User: A binder meeting a surface of helices and loops has to cover greasy side chains without stranding the polar and charged ones among them. I'm looking at that problem with a nanobody against the 2,3-diphosphoglycerate-dependent phosphoglycerate mutase from Actinomycetota.

The target is: MSLPVENSIVLIRHGETEWSRSGQHTGTTDLPLLPEGEACARRAGDLLQEMNFVAAYSSPMLRARHTAELAGLTDVRIAPELREWDYGGYEGLTTPQIRELTGDPTWEIFKDGTVPGKTPGESVWDVAARVSHVLAEVTPMLDEGNVALVAHGHSLRILTSVFLQMSPRFGMRLLLAPGAVSMLGFHHGQPAIQVWNRQTYAD

The starting nanobody is: EVQLVESGGGLVQPGGSLRLSCVGSGRSLSLNVMGWYRQAPGQEPEFLARILFASLTDYADSVKGRFTISRDLAKSTVYLQMDYLKPEDTAVYYCNAELGRRRPDAWGQGTQVTVSS

Predicted complex (target, then binder):
């Protein structure tokens, strides 16, 4: 017996970039997709076939907008609130580099946050607050159809934590690959993950 | 049309307590950030506390430990419990809802709190 099919908030993490490949924190730096990232975005679009979308939103960053286009989404609206976590002074660094820099071998972005740099950086609560604005707008639309959100690894993990009414730090437990598709919705009136981190591979 | 109505203000002696309430109407606010601010005459508005859902809370350092924000989602009500009140807490207290993208916040009309001997 299958569960009833309800409409979903469909999450798409943008395809691979040079810095997602190297593990560099990419917040405000506006990098393009790699060729492999473009291919992955097109395959993510295959997972969206047959779905009725009543709205689609993208982060303003090039990598997200391009992923949305390649996935075949139309009439895509820009939502600045879906932008990646502002890493401040950690922009462009990998986790090992930050651990070396801080002298803390257990440093972790969800636990320890950011410091100011060329940009101020954000707390995990700052990200949670702004993505909650998107959730408040799109959740009522699920009465009419599916909604697509194209964005970033950390921002979508935090958005998911907020949707589940969990601490934003719960996002630490939610791994999300470039190009992956996830689906959030309701089960017995409770917010739930319906699909998480679904990936596609080249034939 | 979102409307917010504060209540529970009044006159209290130093060291006393008050509990403010903010009832929201017009639409469900269960997914919205709700908060409390205050403004004394001649001063800038001051953030005090905000809450998402029933328990995700953030406080200004100036009130942490003395003030507690909470909410009852079923009653569409947000509360501010204020303990160990001081004369400098005298202000008009405002309830706030962050309504999201490209929408101005909703604000209540305010409730006066006066702390004096």
């Amino acid at each position: 017996m299958s569960l009833p099919v309800e409409n979903s908030i469909v999450l798409i993490r943008h395809g691979e970039t040079e810095w997602s490949r190297s593990g560099q924190h990419t917040g405000t730096t506006d990098l393009p997709l790699l060729p492999e990232g473009e291919a992955c975005a097109r395959r993510a679009g295959d997972l969206l076939q047959e779905m009725n979308f009543v709205a689609a939103y993208s982060s303003p960053m090039l990598r997200a907008r391009h992923t949305a286009e390649l996935a075949g989404l139309t009439d895509v609206r820009i939502a600045p609130e879906l932008r990646e976590w502002d890493y401040g002074g950690y922009e462009g660094l990998t986790t090992p580099q930050i651990r070396e820099l801080t002298g803390d071998p257990t440093w972790e972005i969800f636990k320890d946050g950011t410091v100011p740099g060329k940009t101020p950086g954000e707390s995990v609560w700052d990200v949670a607050a702004r993505v909650s604005h998107v959730l408040a707008e799109v959740t009522p639309m699920l009465d009419e159809g599916n909604v697509a959100l194209v964005a970033h690894g950390h921002s979508l993990r935090i958005l998911t934590s907020v949707f589940l009414q969990m601490s934003p730090r719960f996002g630490m437990r939610l791994l999300l690959a470039p190009g992956a598709v996830s689906m959030l919705g309701f089960h017995h009136g409770q917010p739930a993950i319906q699909v998480w981190n679904r990936q596609t591979y080249a034939d | 049309e979102v409307q917010l109505v504060e209540s529970g203000g009044g006159l209290v002696q130093p060291g006393g307590s008050l509990r403010l309430s903010c009832v929201g109407s017009g639409r469900s606010l269960s997914l919205n950030v709700m908060g409390w601010y205050r403004q004394a005459p001649g001063q800038e508005p001051e953030f005090l506390a905000r809450i998402l859902f029933a328990s995700l809370t953030d406080y200004a350092d100036s009130v942490k430990g003395r003030f507690t924000i909470s909410r009852d989602l079923a009653k569409s009500t947000v509360y501010l419990q204020m303990d160990y009140l001081k004369p400098e807490d005298t202000a008009v207290y405002y309830c706030n809802a962050e309504l999201g993208r490209r929408r101005p916040d909703a604000w209540g009309q305010g409730t006066q709190v006066t702390v004096s001997s």

Advisor: Every structure and binding effect here is a computational prediction, not a measurement. Numbering runs sequentially along each chain, with no antibody scheme. The starting nanobody is the current lead, although it has no reliable placement on the target.

User: Should G100P go into affinity maturation?

Advisor: No, it is predicted to undermine binding. Proline stiffens the binder's CDR3 where glycine allows flexibility, but neither version docks convincingly, so no contact explains the loss.

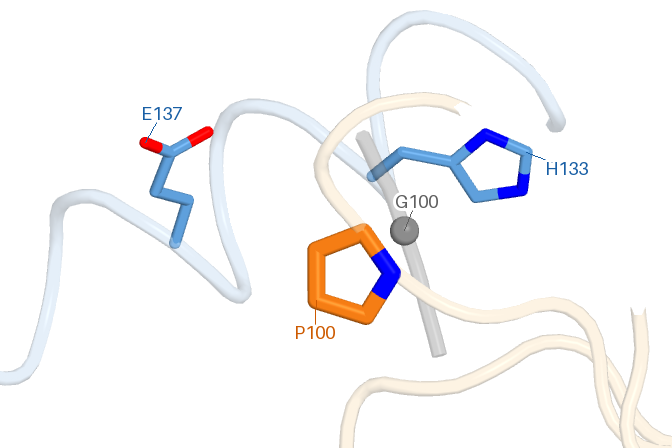
G100P near target H133 and E137, with the old side chain gray, the new one orange and target residues blue. Each close-up shows one of several predicted models, with close polar atoms joined by dashes; the text follows the consensus of the predictions, so the two can differ.

User: Does L56R weaken or strengthen the grip?

Advisor: It weakens the predicted grip. A hydrophobic CDR2 side chain becomes long and positively charged, and burying such a charge is costly without a partner. With both placements uncertain, that is only a possible cause.

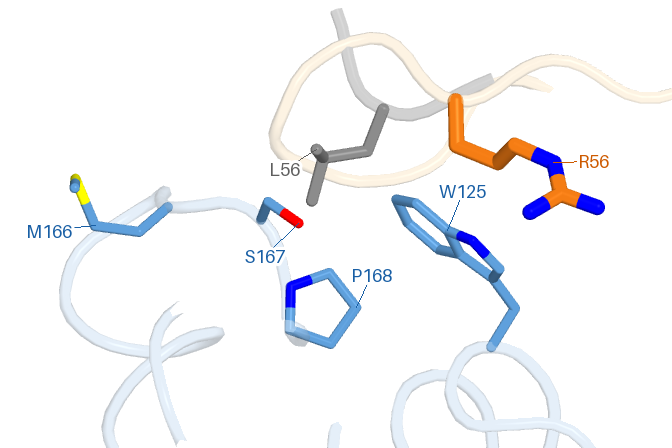
L56R with target W125, M166, S167 and P168.

User: Is L52Y deleterious to binding?

Advisor: Yes, it is predicted to be. Tyrosine brings a larger, rigid ring and a hydroxyl to CDR2. There is no trustworthy pose before or after to show whether either is at fault.

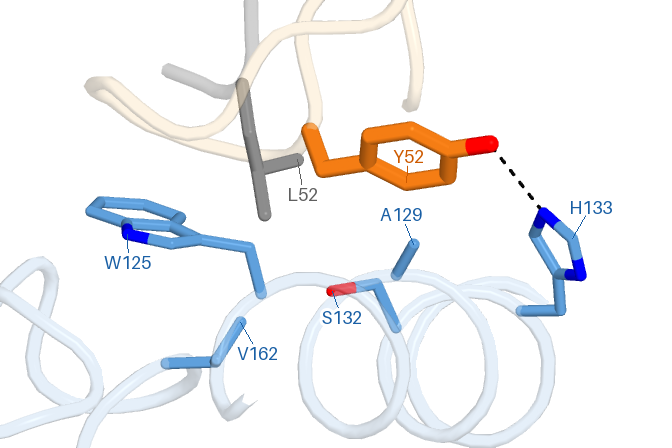
L52Y with target W125, A129, S132, H133 and V162.

User: What is the net effect of R50F+T57F?

Advisor: A net loss in computed binding. Two aromatic rings replace a charge and a hydroxyl in CDR2. The binder still finds no definite position, and neither substitution can be blamed individually.

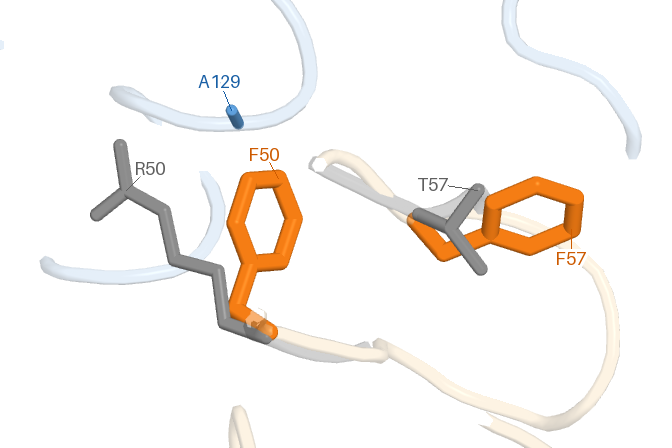
R50F+T57F near target A129, with the old binder laid onto the new pose.

User: I'm thinking about E98R. Worth it?

Advisor: Probably not, as binding is predicted to fall. This reverses a CDR3 charge from negative to positive, but the docking is too uncertain to identify a partner for either side chain.

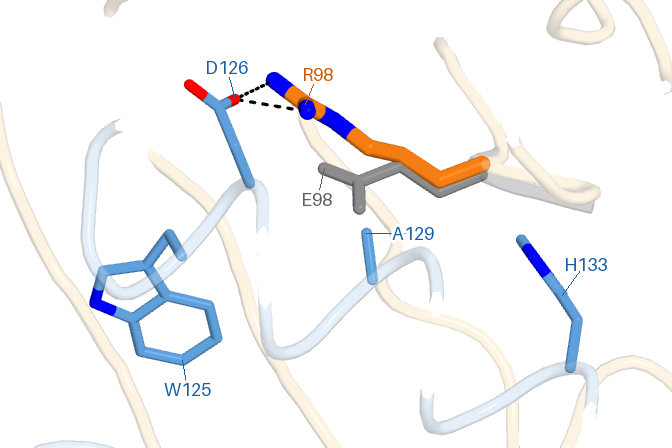
E98R with target W125, D126, A129 and H133, the old binder laid onto the new pose.

User: Which binds more tightly, the F53D variant or the current lead?

Advisor: The current lead, by prediction. Aspartate puts a small, strongly hydrated acid in place of a nonpolar CDR2 ring. That could remove useful packing surface, though neither model is firm enough to show it.

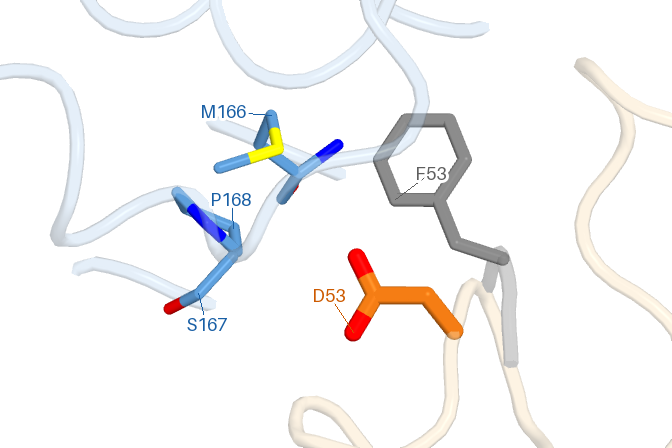
F53D with target M166, S167 and P168, the old binder laid onto the new pose.

User: Does L56S belong in the maturation round?

Advisor: No, modelled binding suffers. The pose stays unresolved, but serine and arginine both fall short at this CDR2 position despite their different sizes, which suggests that leucine's hydrophobic character matters.

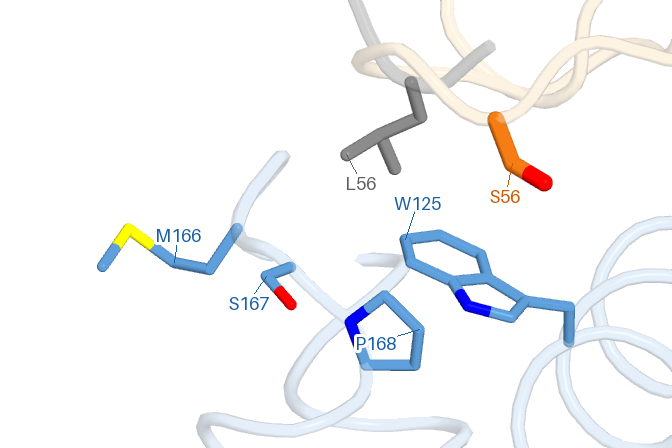
L56S with target W125, M166, S167 and P168.

User: Would N32A tighten or loosen the hold?

Advisor: It is expected to loosen it. Alanine removes a CDR1 amide capable of hydrogen bonding. With no dependable contacts in either version, the loss is unexplained.

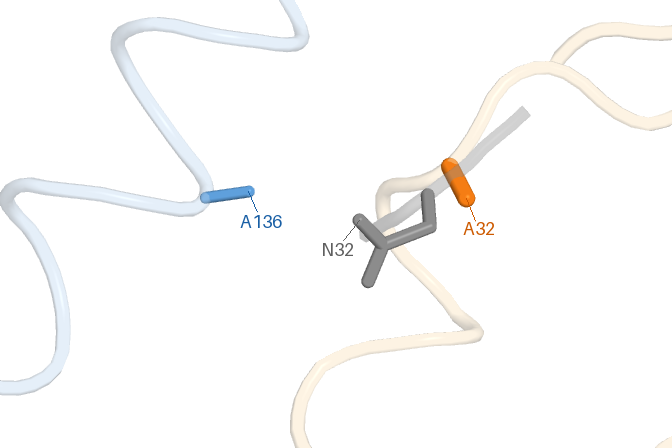
N32A near target A136.

User: Does F53M harm binding?

Advisor: No, it is predicted to be advantageous. The binder now takes up a credible pose, with M53 in CDR2 resting against the target's helical L135. Methionine stays nonpolar, unlike aspartate, and bends more readily than phenylalanine, so it may fit where the ring cannot. The F53M variant becomes the current lead.

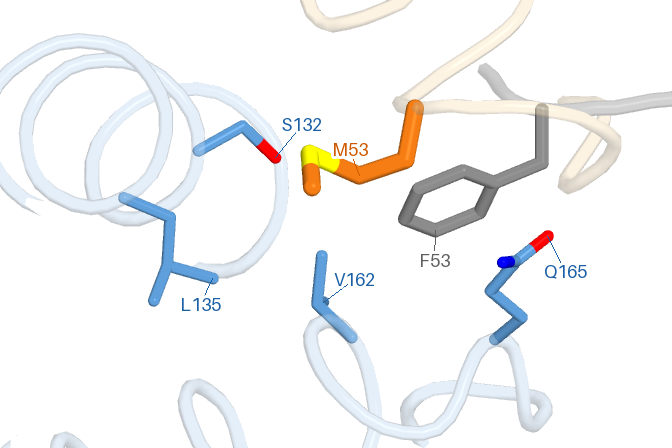
F53M with target S132, L135, V162 and Q165.

User: What is the net effect of adding L52V to that lead?

Advisor: A large predicted loss. The binder's L52 lies against target W125, A128 and A129, and with valine the pose is no longer reliable. Valine is shorter and branches next to the backbone, so it may fail to reach this helical patch. Since the bulkier tyrosine also fares worse in the starting design, leucine's particular shape seems to count.

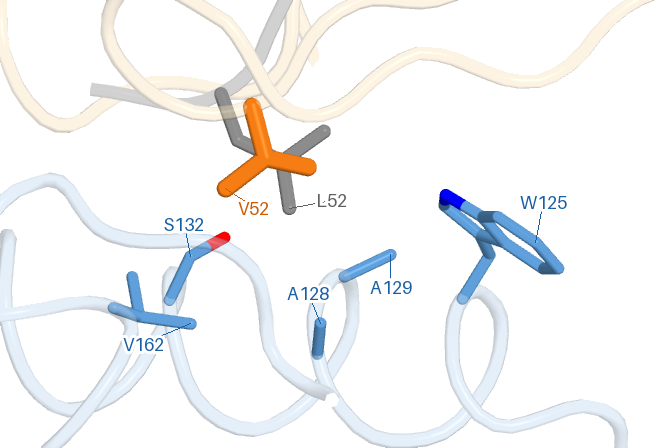
L52V with target W125, A128, A129, S132 and V162.

User: How about L56T? Is it worth making?

Advisor: Probably not, since computed binding drops. In the current lead, L56 nestles against target W125, V162 and M166, all hydrophobic. Threonine is shorter and partly polar, plausibly a poor match for them, and the variant has no settled placement.

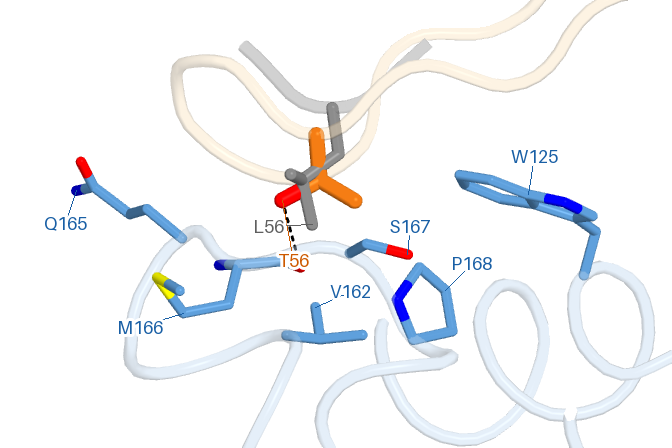
L56T with target W125, V162, Q165, M166, S167 and P168.

User: Compare D58G with the current lead. Which holds the target better?

Advisor: The current lead is predicted to. Its D58, in CDR2, leans on target W125, whereas the glycine variant docks uncertainly. Removing the side chain presumably uncovers part of the tryptophan, and may also loosen the binder's backbone.

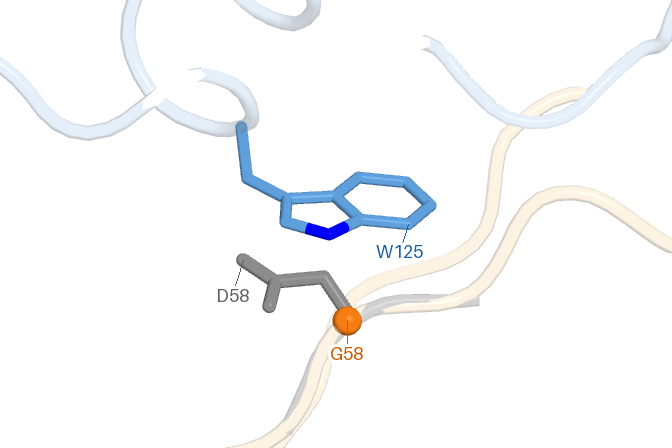
D58G near target W125, with the variant laid onto the earlier design's pose.

User: Should R50K+T57I be taken into maturation?

Advisor: No, the pair appears to undermine modelled binding. The binder's R50 forms a salt bridge with target D126, while its T57 only grazes target W125. After the two substitutions, no pose can be trusted. Lysine keeps the charge but changes its reach and geometry, and isoleucine removes a hydroxyl, so either could be responsible.

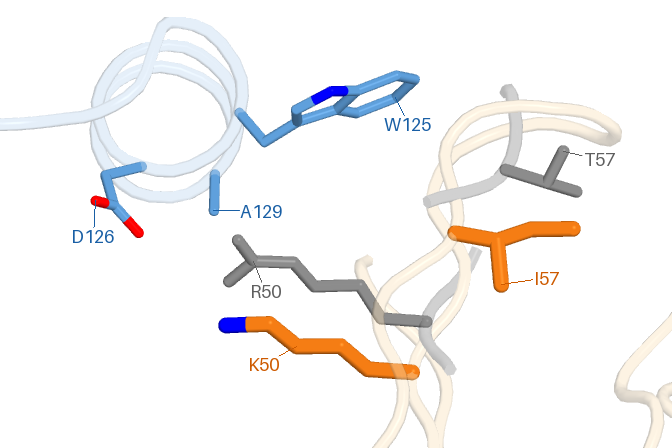
R50K+T57I with target W125, D126 and A129.

User: Does L56V make the grip weaker or stronger?

Advisor: Weaker, in the prediction. Leucine's contacts with target W125, V162 and M166 give way to an ill-defined placement. Valine is nonpolar, so hydrophobicity alone seems insufficient. Together with arginine, serine and threonine, it suggests that this position needs both leucine's reach and its greasiness.

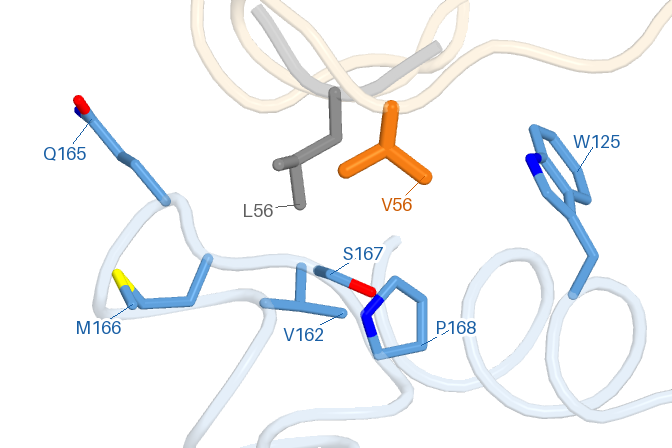
L56V with target W125, V162, Q165, M166, S167 and P168.

User: Is V33T+G100P detrimental?

Advisor: No, it gives a large predicted gain and becomes the current lead. In CDR1, V33 merely brushes target A129, S132 and H133, while T33, similar in size but carrying a hydroxyl, hydrogen-bonds to S132. In CDR3, G100 has no consistent contact, while P100 rests against target E137.

Other contacts shift too. The binder's R102 gains packing on target P80, and its R101 leaves target A79 and sits near target R77, a potentially repulsive pairing. The binder's R50 loses its salt bridge to target D126, and its L52 loses touch with target A129.

The new hydrogen bond and a stiffer CDR3 could both help. G100P alone is unfavorable in the starting design, but that background lacks M53, and V33T is never tested alone, so the credit stays with the pair.

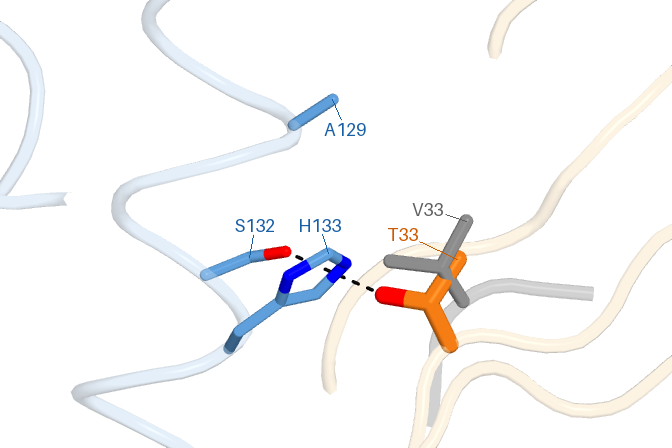
V33T with target A129, S132 and H133.

User: What does D58H do to binding overall?

Advisor: It brings a net predicted gain, and this variant becomes the current lead. Both aspartate and histidine at binder position 58 contact target W125, so the partner is unchanged. A flat, largely neutral imidazole probably suits the tryptophan better than a carboxylate does. That also fits the loss with glycine, which offers no side chain to pack.

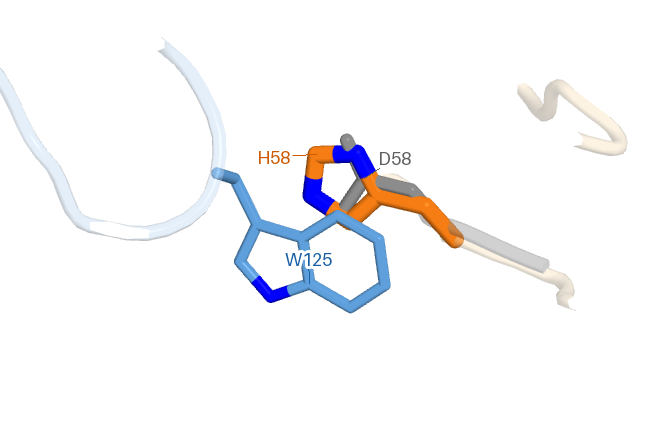
D58H near target W125.

User: I'm considering A54L. Is it worthwhile?

Advisor: Probably not, because binding is expected to decline. In CDR2, A54 has only glancing contact with Q165 in a target loop, and leucine packs against it more fully. The binder's L56 also picks up target M166, but its M53 loses target A136. The added bulk may pull CDR2 away from a better fit on the helix, though the contacts don't settle the cause.

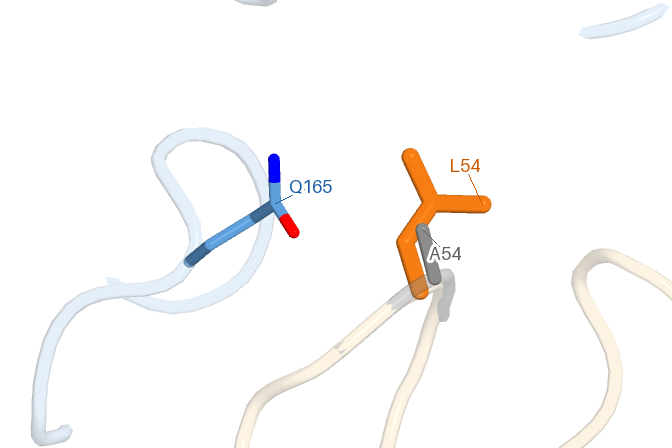
A54L near target Q165.

User: Which design comes out best, and what does this target want from a binder?

Advisor: The best carries V33T+F53M+D58H+G100P. It is predicted to bind far better than the start, with moderate confidence in the modelled interface.

Its sequence is: EVQLVESGGGLVQPGGSLRLSCVGSGRSLSLNTMGWYRQAPGQEPEFLARILMASLTHYADSVKGRFTISRDLAKSTVYLQMDYLKPEDTAVYYCNAELPRRRPDAWGQGTQVTVSS

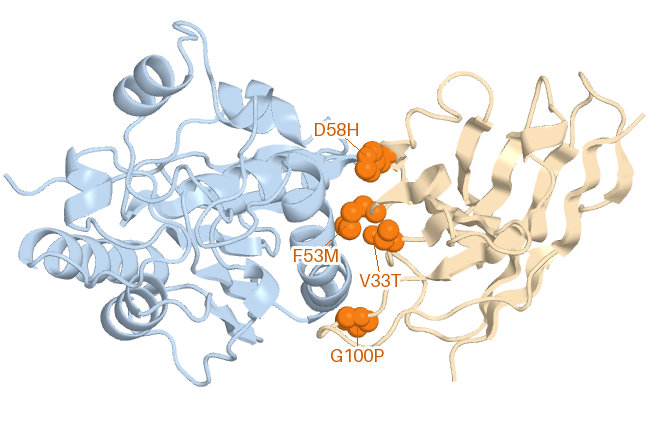
The whole final complex, with the target pale blue, the binder pale orange and side chains that differ from the start as orange spheres.

The predictions favor closely fitted, mostly nonpolar CDR2 side chains around target W125 and its helix. They prefer leucine at binder 52, against target W125, A128 and S132, and at binder 56, against target W125, V162 and Q165. Flexible methionine at binder 53 covers target L135 and A136, and histidine at binder 58 adds a ring beside W125.

Polar groups have specific partners. The binder's T33 hydrogen-bonds to target S132, its S55 to target Q165 and its E98 to target H133, while its R101 forms a salt bridge with target E137 despite lying near R77. T33 is favored together with P100. The binder's L31 on target A136 and T139, and its R102 on target P80 and E81, extend the interface, though L31, S55, R101 and R102 are never varied.

The predictions argue against shorter or polar replacements for binder leucines 52 and 56, an acid at 53, glycine at 58 and a bulky leucine at 54. They also disfavor both paired substitutions at 50 and 57 and, in the starting background, N32A and E98R. Matching each side chain's shape and polarity to its neighbors appears to matter more than simply adding hydrophobic surface.